# Substitutions in a nanobody directed at an S4 domain protein

The target is an RNA-binding S4 domain-containing protein from Bacillota.

Target sequence: MEKITISTPYIKLDQLLKWSGIVTDGSDAKILIQEGFVLVDDVQELRRGRKCYPDMVVTVKTPQDLKQLIVAKE

Starting nanobody, numbered sequentially along the chain: QVQLAESGGGLVQPGGSLRLSCSASGGTDGIKIMGWYRQAPGKQRELVASIFIKSDRLTNYADSVKGRFTISRDNVEKRVYLEMNNLKPEDTAVYYCNATTLTTQYWGQGTQVTVSS

Predicted starting complex, target first:
């Protein structure tokens, strides 16, 4: 599980995927979210602008393993 | 415009295997996701599996097919495969290839898969 530290109250889901390096392009982040590749706290999330607060867990689906990110306050 | 060509459907006994193939042609540069949906008689079309074209490592499966079906892509062409193993009668449906861009979804004409003893 990778820890992603933010200095703001939250980070938008699409920005989180870019900040973590899962994708490098905002359009790739958008389509992955909208097409159901992402869970927030184990629930499918389709909104690219979903606000992710500290302690939330974001999961990205992969064939071998689930890639998990935890949001943390600095 | 994107054209999708599916192949590989057919009749198979329970426990059998099939491999579906779909190729995209035309204006394919904007395709970001390809995948397979299915529709059984009297039911709504449902996602089976999809794959992010830039990476083999980002895939999405319906729970009902996890562990039995595998989606993969061709590294060079906009082509995807669906390897279907341990087929069950409830997998009987028309399988549609899908290609998704930021603005548009494209659909194939469908290929029938029938699982019956």
């Amino acid at each position: 599980m990778e820890k992603i530290t933010i200095s703001t109250p939250y980070i938008k889901l699409d920005q989180l995927l870019k900040w973590s390096g899962i994708v490098t392009d905002g359009s790739d982040a958008k389509i992955l979210i909208q097409e159901g590749f992402v869970l927030v706290d184990d629930v499918q999330e389709l909104r690219r602008g979903r606000k992710c607060y500290p302690d939330m867990v974001v999961t990205v689906k992969t064939p071998q393993d689930l890639k998990q990110l935890i949001v943390a306050k600095e | 415009q994107v054209q999708l060509a599916e192949s590989g459907g057919g009749l198979v006994q329970p426990g059998g295997s099939l491999r579906l193939s779909c190729s995209a042609s035309g204006g394919t540069d904007g395709i970001k996701i390809m995948g397979w949906y299915r529709q059984a008689p009297g039911k709504q079309r449902e996602l089976v599996a999809s794959i992010f074209i830039k990476s083999d490592r980002l895939t999405n499966y319906a729970d009902s097919v996890k562990g039995r079906f595998t989606i993969s892509r061709d590294n060079v062409e906009k082509r995807v495969y669906l390897e279907m193993n341990n087929l069950k009668p409830e997998d009987t449906a028309v399988y549609y290839c899908n290609a998704t861009t930021l603005t548009t979804q494209y659909w194939g004409q469908g290929t029938q898969v029938t699982v019956s003893s």

Every structure and binding outcome described here is computed rather than measured.

## 1. Leu58Phe + Thr101Arg

The predicted outcome of Leu58Phe + Thr101Arg is a loss of binding against the starting design, which remains the template. In the binder's CDR2, Leu58 rests on target Leu32 and Phe37, while Thr101 in CDR3 only grazes target Ile31. Both replacements are bulkier and may crowd these surfaces, but the variant cannot be placed reliably enough to tell.

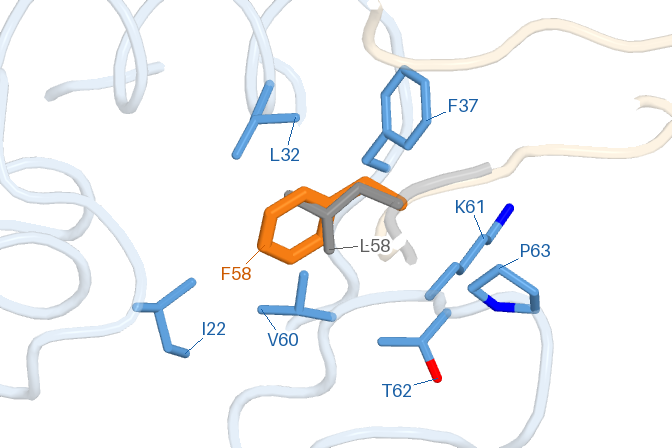
Leu58Phe near target Leu32, Phe37 and Val60, with the old side chain gray, the new one orange and target residues blue. The close-ups each come from a single predicted structure, whose polar contacts are dashed; only those that persist from model to model count as bonds in the text.

## 2. Lys54Arg + Asp56Asn

Once Lys54Arg + Asp56Asn is introduced, the predicted interaction persists essentially unaltered, and the template is kept. In CDR2, Lys54 forms a salt bridge with target Asp28, and Asp56 scarcely reaches target Pro63. Arginine conserves the positive charge, which might explain the tolerance, though the variant's own contacts are uncertain.

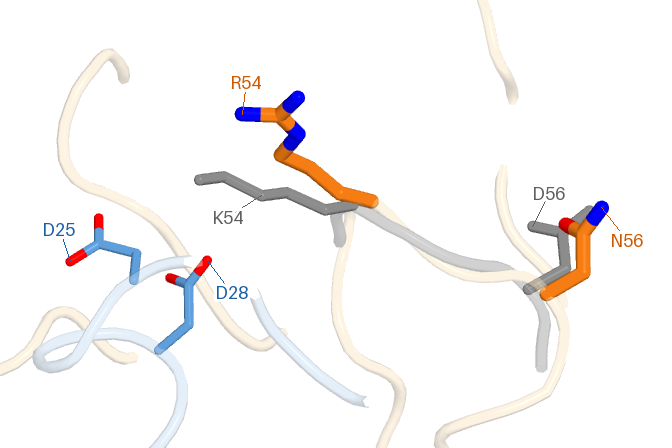
Lys54Arg + Asp56Asn superposed on the template's pose, with target Asp25 and Asp28.

## 3. Thr59Glu + Leu102Ile

When Thr59Glu + Leu102Ile is introduced into the template, predicted binding declines. Binder Thr59 lies against target Pro63, and Leu102 in CDR3 covers Ser27 and Ile31 on a target helix. A carboxylate beside proline or altered branching against the helix could be responsible, but no dependable pose emerges to separate them.

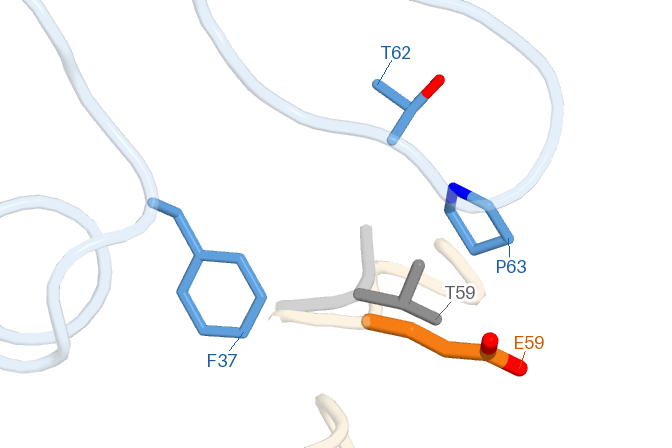
Thr59Glu with target Phe37, Thr62 and Pro63.

## 4. Ile33His + Leu58Met

Consider Ile33His + Leu58Met, which is expected to worsen binding. Ile33 in CDR1 sits among target Ile31, Glu35 and Phe37, and binder Leu58 shares that phenylalanine. The variant's placement is unresolved, but a polar imidazole and a more flexible methionine plausibly fit this largely hydrophobic patch less well.

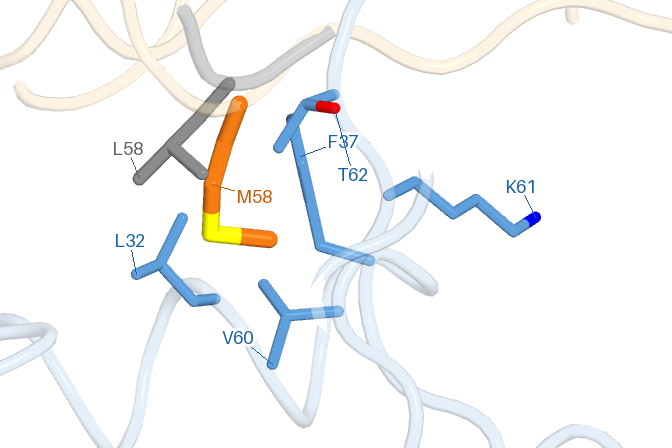
Leu58Met superposed on the template's pose, with target Leu32, Phe37 and Val60.

## 5. Phe52Tyr + Arg57Ser

The outcome of Phe52Tyr + Arg57Ser is a large improvement in predicted binding, and this variant becomes the template. Like the phenylalanine, Tyr52 in CDR2 lies against target Asp28 and Leu32, but it also reaches Val23 and hydrogen-bonds to Asp28. Binder Ser57 settles onto target Pro63, where arginine only skimmed the stretch from Lys61 to Pro63.

The neighbours adjust too. Binder Leu58 picks up target Val60, and binder Thr59 forms a backbone-to-backbone hydrogen bond with target Lys61. Binder Lys32 gives up its hydrogen bond to target Ser27 and leans on Asp28, while binder Lys54 loses its packing and salt bridge with that aspartate. The hydroxyl may anchor the ring while the smaller serine lets the loop approach, but neither substitution can be credited alone.

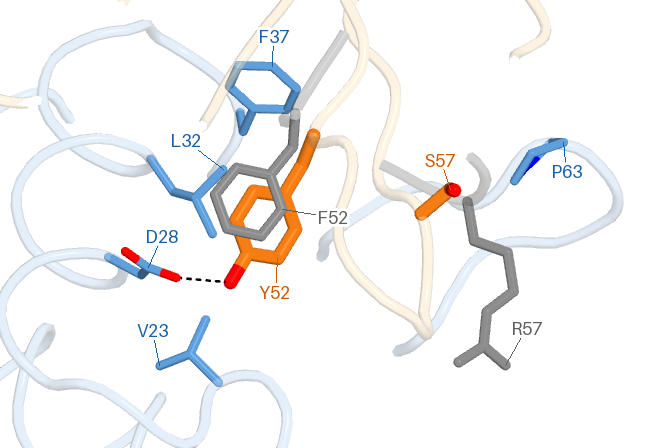
Phe52Tyr + Arg57Ser with target Val23, Asp28, Leu32 and Pro63.

## 6. Ile33Leu + Tyr52Asn

Once Ile33Leu + Tyr52Asn is introduced, the modelled interaction weakens sharply, leaving no trustworthy pose. Asparagine can hydrogen-bond, but is probably too short to span target Val23, Asp28 and Leu32 as tyrosine does. Leucine's different shape against target Ile31 and Phe37 may add to the cost.

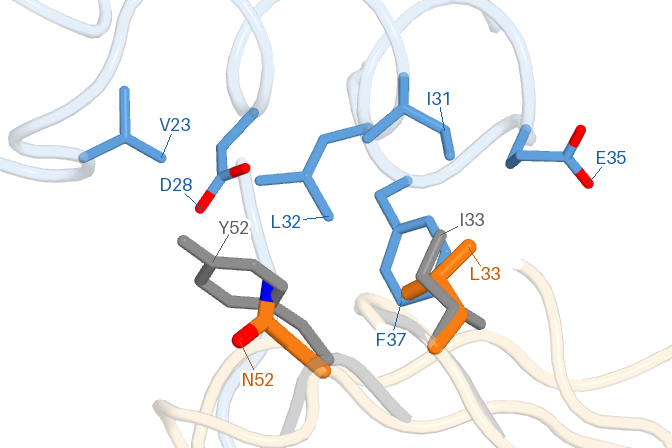
Ile33Leu + Tyr52Asn superposed on the template's pose, with target Val23, Asp28, Ile31 and Phe37.

## 7. Ser50Ala + Thr101Asn

When Ser50Ala + Thr101Asn enters the template, computed binding declines. Binder residue 50 contacts target Phe37 as either serine or alanine, and residue 101 stays at the fringe of target Ile31. The visible difference is next door, where binder Leu102 comes off target Ile31, perhaps because asparagine disturbs CDR3.

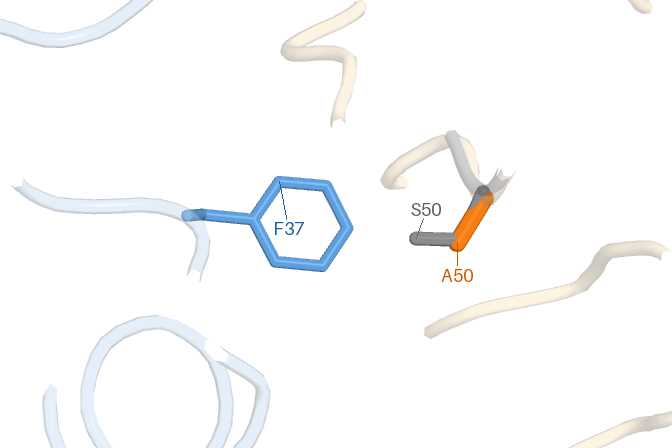
Ser50Ala beside target Phe37.

## 8. Ser50Pro + Leu102Val

Consider Ser50Pro + Leu102Val, which is predicted to worsen binding greatly. With the complex poorly defined, I can only infer why. Proline removes a backbone hydrogen-bond donor and may distort the binder beside target Phe37, while valine may fall short of target Ser27 and Ile31.

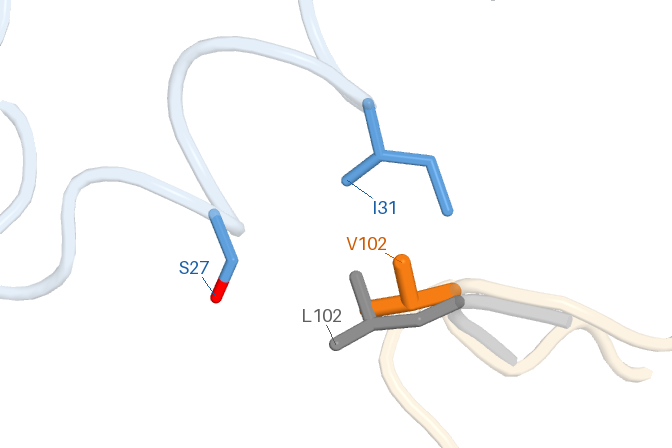
Leu102Val superposed on the template's pose, with target Ser27 and Ile31.

## 9. Ile33Pro + Thr59Ser

The result of Ile33Pro + Thr59Ser is a large predicted loss of binding, with no settled orientation on the target. Proline constrains CDR1 and probably sacrifices isoleucine's fit against target Ile31, Glu35 and Phe37. Serine could in principle keep the backbone bond to target Lys61, although it offers Pro63 less surface.

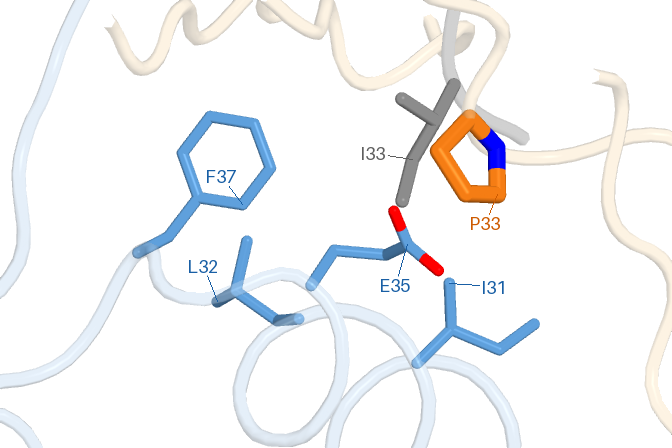
Ile33Pro with target Ile31, Leu32, Glu35 and Phe37.

## 10. Leu58Phe + Leu102Phe

Once Leu58Phe + Leu102Phe is in place, the predicted interaction becomes far weaker. In the template, Leu58 fits against target Leu32, Phe37 and Val60, and Leu102 against target Ser27 and Ile31. The new contacts cannot be assigned, but both positions stay hydrophobic, so size or shape is the likelier problem.

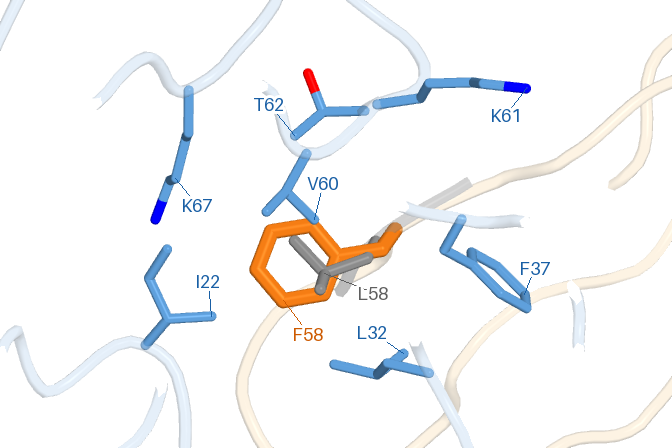
Leu58Phe with target Ile22, Leu32, Phe37 and Val60.

## 11. Ile31Leu + Lys54Ala

When Ile31Leu + Lys54Ala is introduced into the binder, predicted binding improves, and both substitutions join the template. The binder's own residue 31, in CDR1, makes no persistent target contact before or after. Its Lys54 by now only brushes target Asp28, as does alanine. The contacts do not explain this gain.

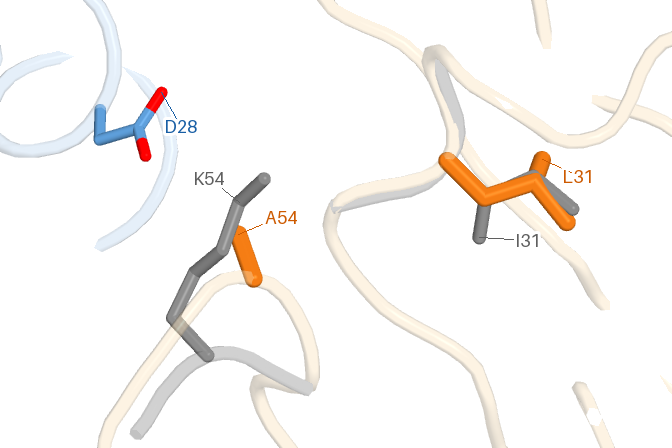
Binder Ile31Leu + Lys54Ala with target Asp28.

## 12. Ser50Ala + Thr100Leu

Consider Ser50Ala + Thr100Leu, which is expected to improve binding and becomes the template. Thr100 in CDR3 hardly reaches target Ile31, whereas leucine lies against both Ile31 and Glu35. Binder Ala50 keeps serine's contact with target Phe37.

Added nonpolar coverage of the helix is a reasonable explanation, particularly since Ser50Ala also appears in the less favorable seventh variant. Still, neither substitution is tested alone.

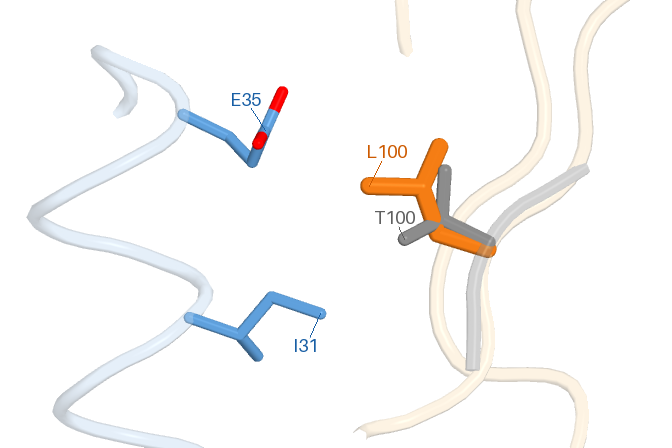
Thr100Leu with target Ile31 and Glu35.

## 13. Tyr52Phe + Leu100Glu

The computed outcome of Tyr52Phe + Leu100Glu is a severe loss of binding, and the pose becomes unreliable. Phenylalanine lacks the hydroxyl that can bond to target Asp28. Glutamate replaces a nonpolar contact with a negative charge that target Glu35 may repel. Either or both could matter.

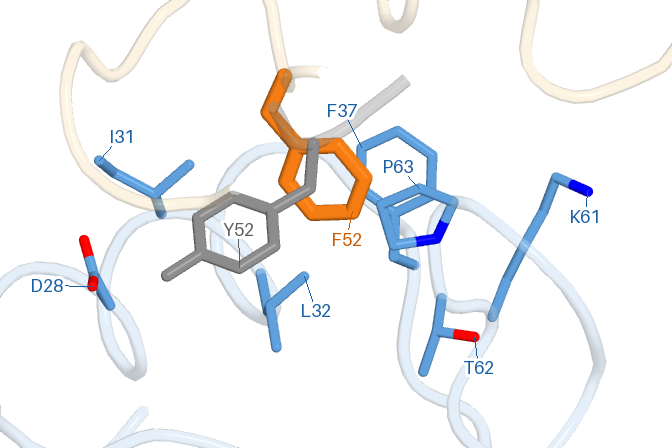
Tyr52Phe with target Asp28, Ile31, Leu32 and Phe37.

## 14. Ile51Asp + Tyr52Asn

Once Ile51Asp + Tyr52Asn is introduced, the modelled interaction weakens drastically, with no convincing placement. Binder Ile51 has only glancing contact with target Phe37, so aspartate might act by unsettling the nanobody's own packing. Asparagine again removes the ring that covers target Val23 and Leu32.

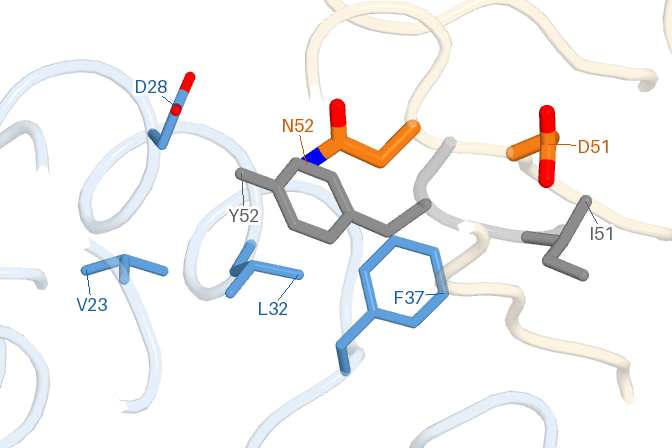
Ile51Asp + Tyr52Asn with target Val23, Asp28, Leu32 and Phe37.

## 15. Ile33Phe + Ala50Trp

When Ile33Phe + Ala50Trp is introduced into the template, predicted binding falls steeply. Binder Ile33 and Ala50 both already touch target Phe37, so large rings would probably compete for the same space. The variant's geometry is too uncertain to confirm a clash.

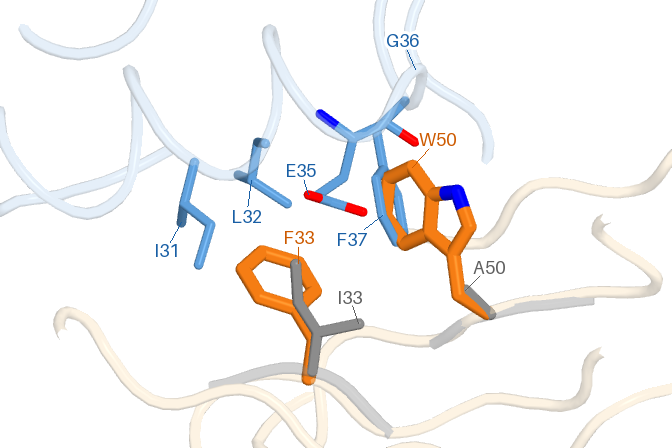
Ile33Phe + Ala50Trp superposed on the template's pose, with target Ile31, Glu35 and Phe37.

## 16. Ile33Leu + Leu58Trp

Consider Ile33Leu + Leu58Trp, which is predicted to make binding much worse. Binder Leu33 retains isoleucine's partners. Trp58 keeps target Leu32 and Phe37, and exchanges Val60 for Ile22, Thr62 and Pro63. Elsewhere, binder Lys32 meets target Ile31, and binder Tyr37 and Asn60 gain hydrogen bonds to target Glu35 and Lys61, respectively.

Against that, binder Tyr52 leaves target Val23, Ser57 leaves target Pro63, and Thr59 loses its backbone bond to target Lys61. The indole may wedge CDR2 out of position, at a cost the new contacts do not repay.

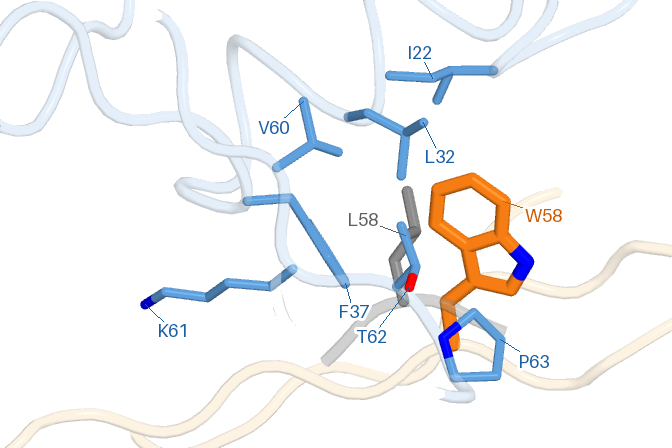
Leu58Trp with target Ile22, Leu32, Phe37, Val60, Thr62 and Pro63.

## The resulting design and what the target favors

Variant 12 is the best overall, carrying Ile31Leu + Ser50Ala + Phe52Tyr + Lys54Ala + Arg57Ser + Thr100Leu. Its interface is confidently modelled, and it is predicted to bind far better than the starting nanobody.

Final sequence: QVQLAESGGGLVQPGGSLRLSCSASGGTDGLKIMGWYRQAPGKQRELVAAIYIASDSLTNYADSVKGRFTISRDNVEKRVYLEMNNLKPEDTAVYYCNALTLTTQYWGQGTQVTVSS

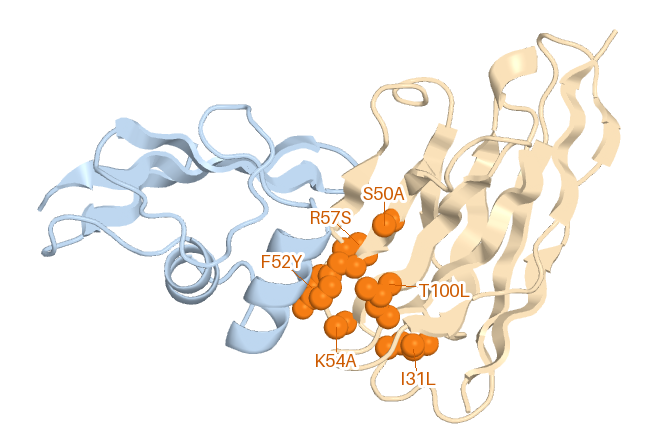
The whole final complex, with the target pale blue, the binder pale orange and side chains that differ from the start as orange spheres.

The predictions favor a binder that covers target Ile31, Leu32 and Phe37 with aliphatic side chains: isoleucine at 33, leucine at 58, 100 and 102, and something small at 50. At target Asp28 they favor tyrosine at 52, combining ring packing with a hydrogen bond, alongside a salt bridge from binder Lys32.

On the other flank, the preferred arrangement puts binder Ser57 and Thr59 against target Pro63, with the Thr59 backbone bonded to target Lys61. Framework Asn60 bonds to the backbone of target Glu35 and Gly36.

Because substitutions come in pairs, the cautions are inferences. The predictions argue against aromatic bulk at binder positions 33, 50, 58 and 102, proline at 33 or 50, acidic residues at 51, 59 or 100, and giving up Tyr52.